Substitutions in an antibody Fv against a polyketide cyclase

The target was a polyketide cyclase from Ectothiorhodospiraceae, possibly one domain of the full protein: MVKTSATAMIRRPTPVVFSFVVDDFVHNYPRWSPEVKSLKPLSEGPLVKGWRGRQMRVDQGRRTTTDFEVVALEPHEHIGFQGVKDPYYIDFWFTAEGDGITRLTFRFELGQLGLAFRPFEKLITHAVQTGVDRVARNLKQLVESETPDPARAPSGEQ

The site comprised a largely hydrophobic helical stretch with neighbouring loops and strands. The starting binder was an antibody Fv: VH: EVQLVESGAEVKKPGSSVKVSCKASGGTFKYFAISWVRQAPGQGLEWMGRIIIIINTARYAQKFQGRVTITADESTSTAYMELSSLRSEDTAVYYCAREDLTEPDPALQYWGQGTTVTVSS VL: QSALTQPASVSGSLGQSVTISCTGTSSDVGGEYSVSWYQQHPGKAPNLMIYDTDPLSGVSNRFSGSKSGNTASLTISGLQAEDEADYYCSSLDSNADWVFGGGTKLTVL

In silico complex, binder last:
């Protein structure tokens, strides 16, 4: 089983971070994950449980097209995705840390394959973890550069 | 039904390259590891290398390092092995063989029919 | 990568048993993963017969494997004419690379 996660401390309130990831998902996903070359909604309207999307990705020269579905959505706290034909799970958790800071936790999990996977498990987990770390860093950078910071409101001119 | 179908026989001159294909059916290609194993006339089996599809990463036996390239194309469920700077001792049958990472045991469960490569002047 | 050591040939009569040995090192045969055995008839691709001790589904129970230390063994009981073939052992090494034995020609007398 491949289990990977990364955490980023983002200097924005939870509703802001959640909106960037979830409310603006179709626009922003390819930006925090440049491997996504095409992203098409298969459901109408905003992300809700049961919403489906289709992505085409290029990961290290590997081109894939996969469908995924929203399987959990708790406003400002959590969104979970599952592969439609694949045994993978993706979770974003948003935890308020006070002072306008959100602890974003990003998790990728590939469900248990057979024991034949075991000789390669560490190699595959390492490759996946590197990507997961990059997502967390990209999200912090994007959110902090592109959304207002109410904790840093300008001082009046003197 | 699981099958590995390799490309047809090749006759090559010394110094040239050969690229053998291996089309897989049955199972889920991205969960495969595809190995290439050759067998010279009257000789044993020799592992050349392997690609792990889900991370698109190949590893080669030291003997072939620098001369072999193993790649895969998920859209056609096909793996490839290219051997360059051919010599007469590269005359052999070239097999692809797969592991399915969803199976209970790590083993080369299914083999292609073999591709005969003859290197002659 | 080094080859695993197998006898070049073994023989036995119809109905008897034979054992084929496969010797490696602590980094392959003696390592974490079990030895697999392949049967190859002339002009055909190798065929996986055994992982570790038990024959695969569809393979006769006359075939069995065992391992002690850095040596694995294939035992074929009740020899039949169709068992005449080349037999190869193989193991993953510490780098998850496959290592094959040199092969054993089985002759059924």

Binder residues carry H: for heavy or L: for light chain, and target residues have no prefix. Numbering is sequential along each chain. Initially, CDR-H2 lay against R62, F120 and I124, CDR-H1 reached D86 and P87, CDR-H3 followed G114 to F120, and the light chain covered P119. All structures and outcomes were computed, and none was measured in a laboratory. Each trial was compared with the parent, the best design at that point.

1. H:I54N replaced a CDR-H2 isoleucine that packed against I124 and hydrogen-bonded to R62 through its backbone. The variant's predicted affinity came out far behind the parent's. No reliable pose emerged, probably because a polar amide suited this hydrophobic spot poorly.

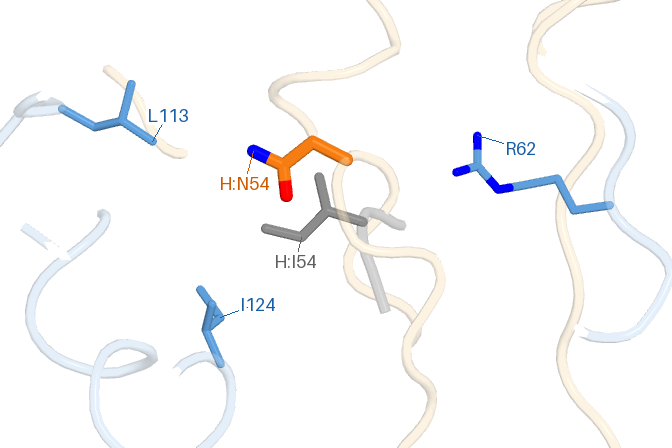
H:I54N beside R62, L113 and I124, with the old side chain gray, the new one orange and target residues blue. In every panel, a dashed line is a polar contact in that particular model; only those that persist from model to model count as bonds in the text.

2. H:E99V changed a CDR-H3 glutamate that rested on F120. The prediction was that binding would be greatly improved, and the variant became the parent. The valine only grazed A116 and F120. H:P104 gained a backbone hydrogen bond to A116, while contacts of H:R50 with F120, H:I55 with L123 and H:T102 with G114 were lost or loosened. The gain plausibly came from removing a charge that was costly to bury beside an aromatic ring.

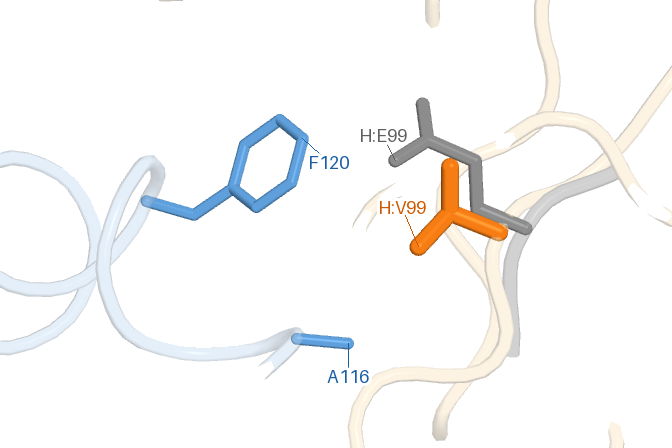
H:E99V with A116 and F120.

3. H:P106T altered the CDR-H3 proline lying on A116 and P119. With threonine in place, the target was predicted to be engaged about as well as by the parent, which was retained. Threonine kept both contacts, reached F120 and hydrogen-bonded to the A116 backbone, but H:P104 lost its bond to A116. These changes may have cancelled out.

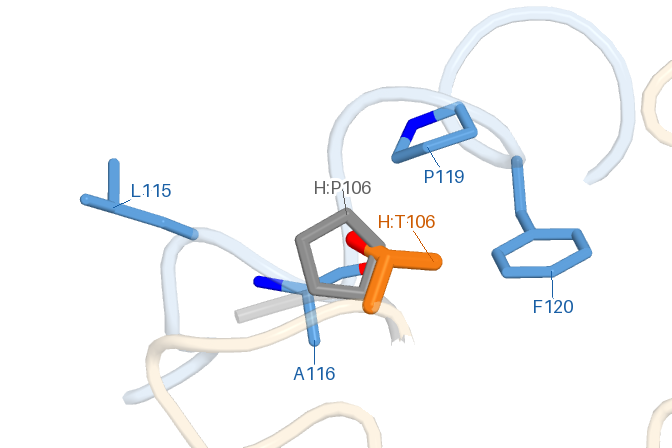
H:P106T with L115, A116, P119 and F120.

4. H:D100Y replaced a CDR-H3 aspartate that only brushed A116. In predicted affinity, the variant came out behind the parent. The tyrosine packed against D86 and P87 in a different binding pose, suggesting that the ring was accommodated at the expense of the original fit.

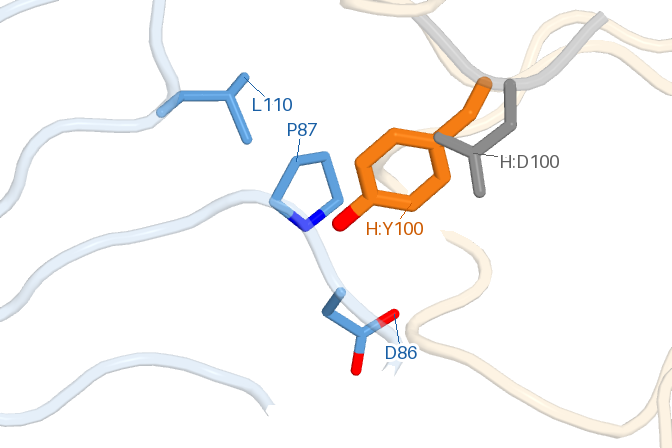
H:D100Y with D86, P87 and L110, the old binder laid onto the new pose.

5. H:I55H, H:T102L and H:P106M were made together. H:I55 had packed against I124 and A127, H:T102 had skimmed Q112 to G114, and H:P106 had covered A116 and P119. Binding was expected to be severely compromised, and the complex could not be modelled with confidence. A more polar residue against the helix or a longer one at H:106 could have been responsible, but neither was tested alone.

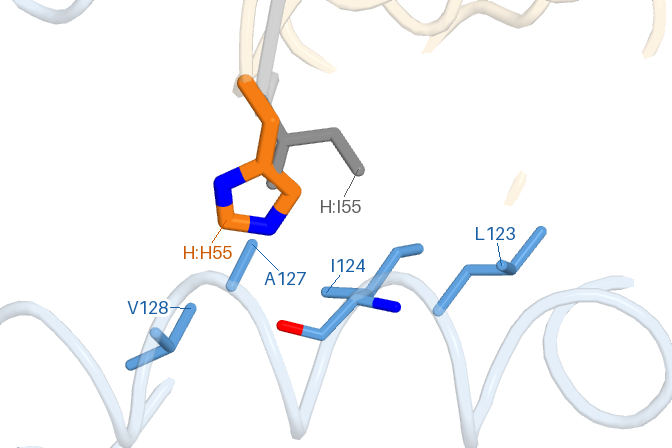
H:I55H with L123, I124, A127 and V128, the variant laid onto the parent's pose.

6. H:I54D, H:L101D and L:Y33D introduced three aspartates. In the parent, H:I54 met R62 and L110, H:L101 met G114, F117 and F120, and L:Y33 met R118 and P119. With these in place, modelled engagement was far worse, and no dependable pose was found. Burying carboxylates against mostly nonpolar surfaces was the likely cost, although each one's share was unknown.

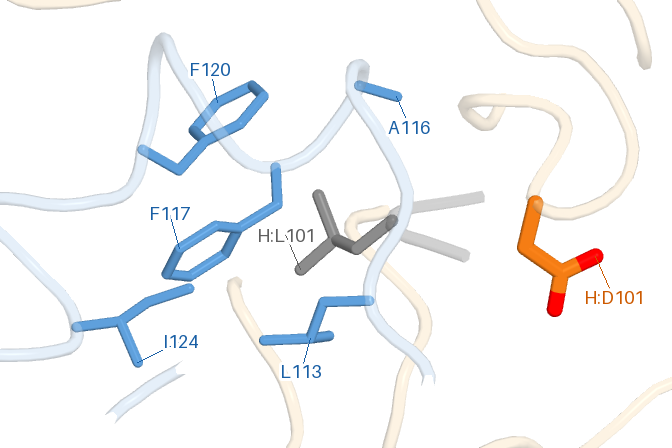
H:L101D with L113, F117, F120 and I124, the variant laid onto the parent's pose.

7. H:N56M replaced a CDR-H2 asparagine that hydrogen-bonded to the Q60 backbone and leaned on R62. Predicted affinity came out about even, and the parent stood. Methionine packed against both Q60 and R62, which apparently made up for the missing hydrogen bond.

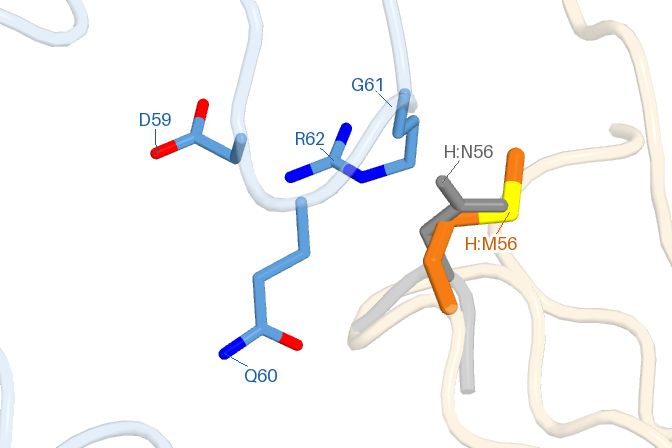
H:N56M with D59, Q60, G61 and R62.

8. H:I54W enlarged the residue that touched L110 and made a backbone hydrogen bond to R62. The prediction was that binding would be essentially untouched, so the parent was kept. Tryptophan preserved that bond and spread across V2, F108, L110 and I124, while H:P104 lost its bond to A116. There seemed to be room for a large ring, but no net reward.

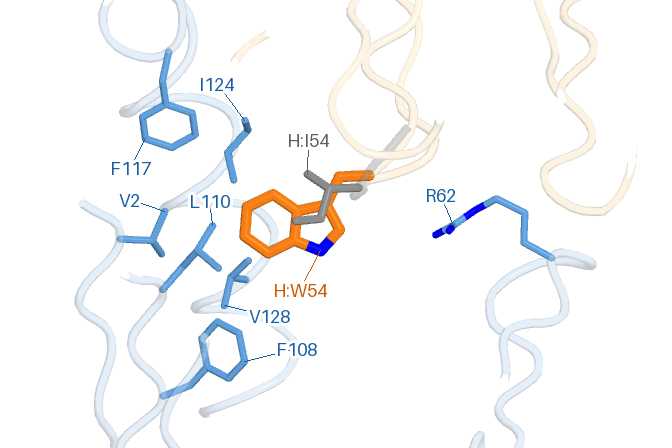
H:I54W with V2, R62, F108, L110 and I124.

9. H:I54F put a smaller ring in place of the same isoleucine, next to L110 and R62. With phenylalanine there, computed engagement roughly matched the parent's, and isoleucine stayed. The ring packed against L110 and I124, and the backbone bond persisted. Elsewhere, H:Y31 gained a hydrogen bond to D86 and H:R50 regained F120. Taken with the other substitutions at H:54, this suggested that hydrophobicity mattered more than size.

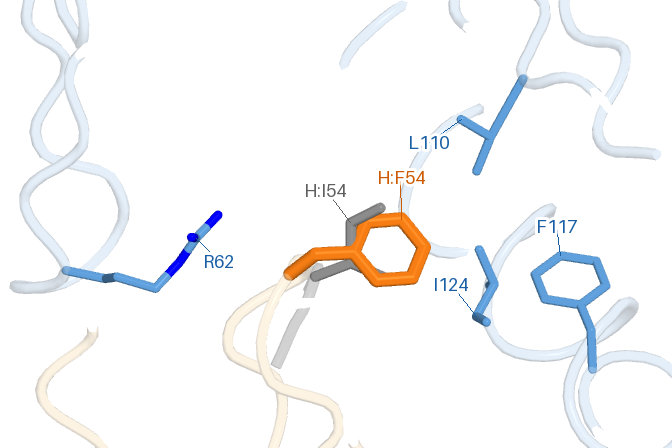
H:I54F with R62, L110, F117 and I124.

10. H:Y31F removed the hydroxyl from a CDR-H1 ring seated on P87, L110 and L113. The variant's predicted affinity came out ahead, and it became the parent. Phenylalanine touched the same residues, so the contacts did not explain the gain. Perhaps the hydroxyl had been unfavourable to bury in this nonpolar patch.

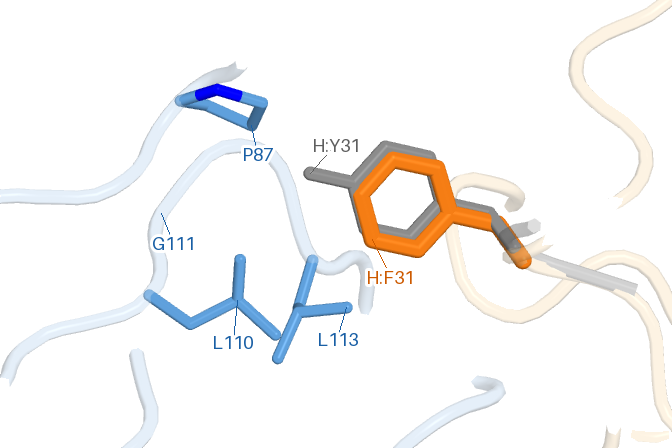
H:Y31F with P87, L110, G111 and L113.

11. H:D105I changed a CDR-H3 aspartate in marginal contact with A116. Binding was expected to stay about the same, and the parent was retained. Isoleucine likewise hardly reached A116, so the position was probably too peripheral for this change to matter.

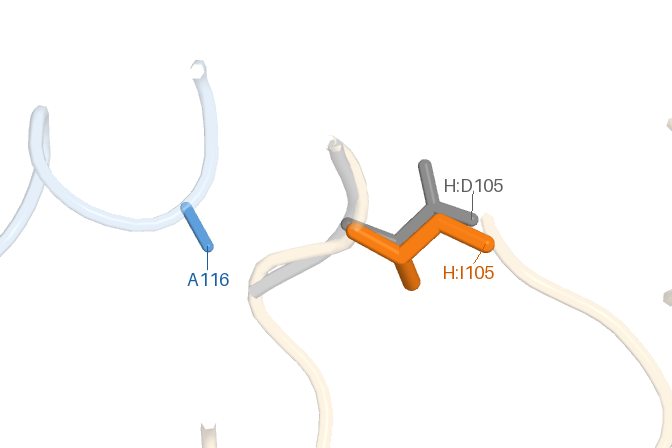
H:D105I with A116.

12. H:I52V shortened a CDR-H2 side chain lying across F120, L123 and I124. With valine in place, the target was predicted to be held about equally well, and the substitution was not kept. Valine retained F120 and I124, while H:I55 picked up L123, possibly compensating for the lost methyl group.

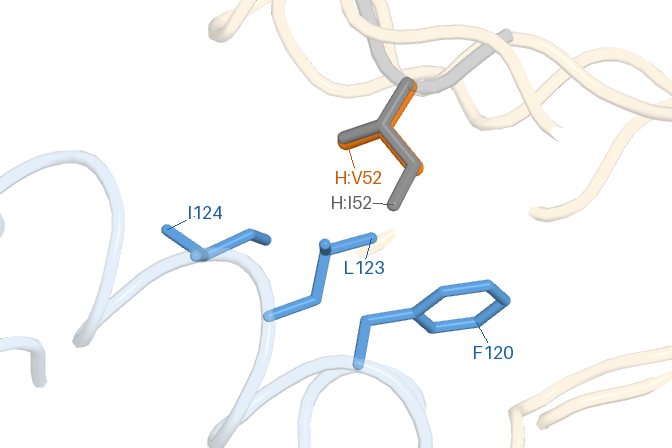
H:I52V with F120, L123 and I124.

13. H:P104K, H:D105I and L:W98Y were combined. H:P104 had shared a backbone hydrogen bond with A116, H:D105 had grazed that residue, and L:W98 had no consistent target contact. Predicted affinity came out about level with the parent, which remained. All three new residues made only glancing contacts: H:K104 with L115 and A116, H:I105 with A116, and L:Y98 with F120. The backbone bond was lost, as was packing of H:I52 on L123 and H:L101 on F117, apparently at little net cost.

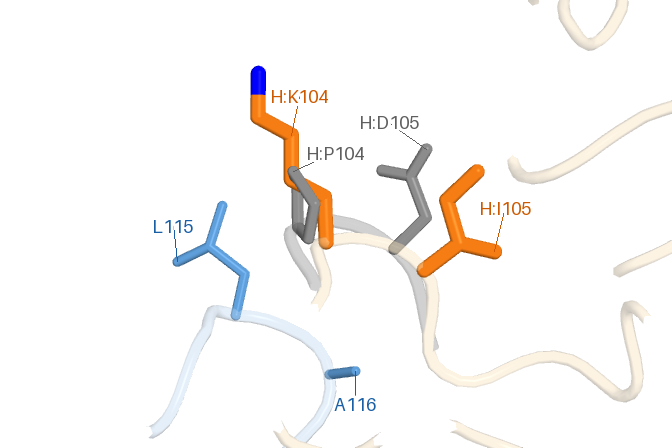
H:P104K and H:D105I with L115 and A116.

14. H:P104K and H:D105I, both beside A116, were next joined by L:L92I, at a CDR-L3 leucine resting on P119. The prediction was that binding would be improved, and all three were carried forward. H:K104 and H:I105 again made little contact, but L:I92 reached F120 as well as P119, and H:V99 now packed against F120. Comparison with trial 13 pointed to closer packing around F120 as the likely reason, although L:L92I was never tested alone.

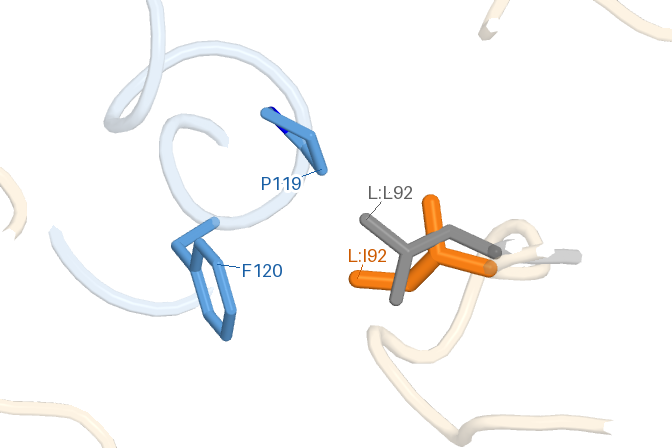
L:L92I with P119 and F120.

15. H:P106W replaced the proline that still sat on A116 and P119. With tryptophan in place, predicted engagement was far worse than the parent's, and the binder could not be placed reliably. Since threonine had been tolerated and the methionine-containing variant had fared badly, limited space was a reasonable explanation.

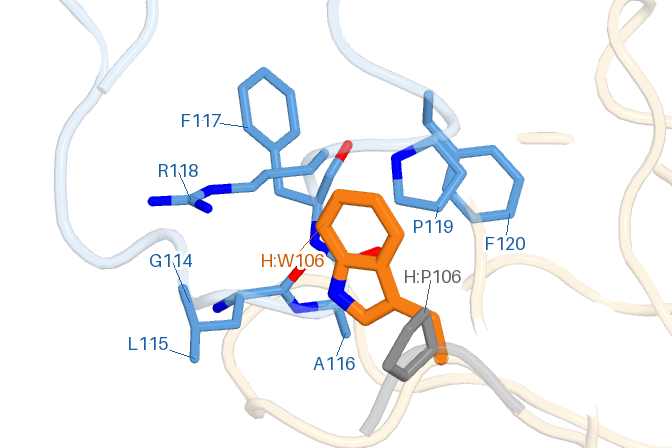
H:P106W with G114 through F120, the variant laid onto the parent's pose.

16. H:F31R, H:N56D and H:E103Q were made together. H:F31 had covered P87, L110 and L113, H:N56 had contacted Q60 and R62, and H:E103 had made backbone hydrogen bonds to L115 and A116. Predicted affinity came out far behind, with no trustworthy pose. Arginine in the nonpolar patch was a plausible cause, but the three effects could not be separated.

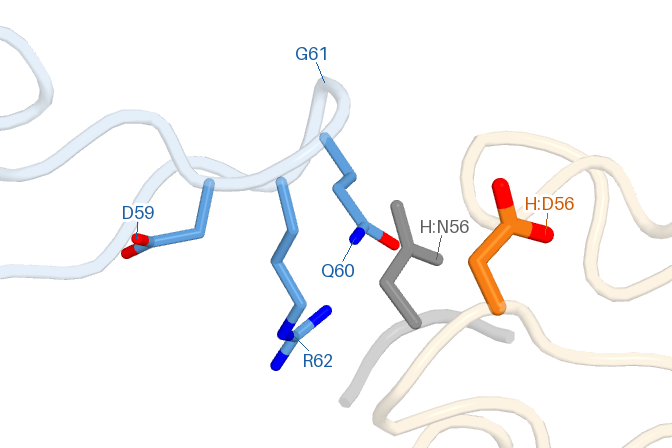
H:N56D with D59, Q60, G61 and R62.

The best design came from trial 14 and carried H:Y31F, H:E99V, H:P104K, H:D105I and L:L92I. It had a confidently modelled interface and was predicted to bind far better than the start.

Final sequence: VH: EVQLVESGAEVKKPGSSVKVSCKASGGTFKFFAISWVRQAPGQGLEWMGRIIIIINTARYAQKFQGRVTITADESTSTAYMELSSLRSEDTAVYYCARVDLTEKIPALQYWGQGTTVTVSS VL: QSALTQPASVSGSLGQSVTISCTGTSSDVGGEYSVSWYQQHPGKAPNLMIYDTDPLSGVSNRFSGSKSGNTASLTISGLQAEDEADYYCSSIDSNADWVFGGGTKLTVL

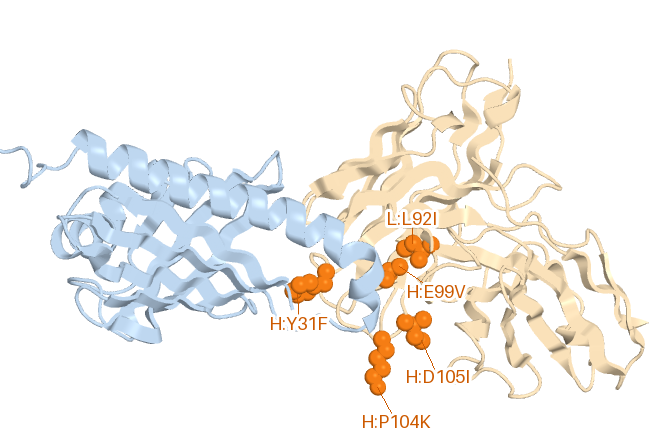
The final complex, with the target pale blue, the binder pale orange and side chains that differ from the start as orange spheres.

Overall, the predictions favoured a nonpolar surround for P119 and F120, supplied mainly by H:I52, H:V99, H:L101, H:P106, L:Y33 and L:I92. They preferred valine to glutamate at H:99, and phenylalanine to tyrosine at H:31, facing P87, L110 and L113. H:54 called for a hydrophobic side chain, aliphatic or aromatic, near L110 and I124, and H:106 for a compact one such as proline or threonine. Around this core, the CDR-H2 backbone bonded to R62 and the CDR-H3 backbone to G114 through A116, while H:K30 and H:E74 formed untested salt bridges with D86 and R62. H:56 and H:105 tolerated nonpolar replacements. The predictions argued against a polar residue at H:54, large rings at H:100 or H:106 and, from combined substitutions only, new charges against the hydrophobic patches.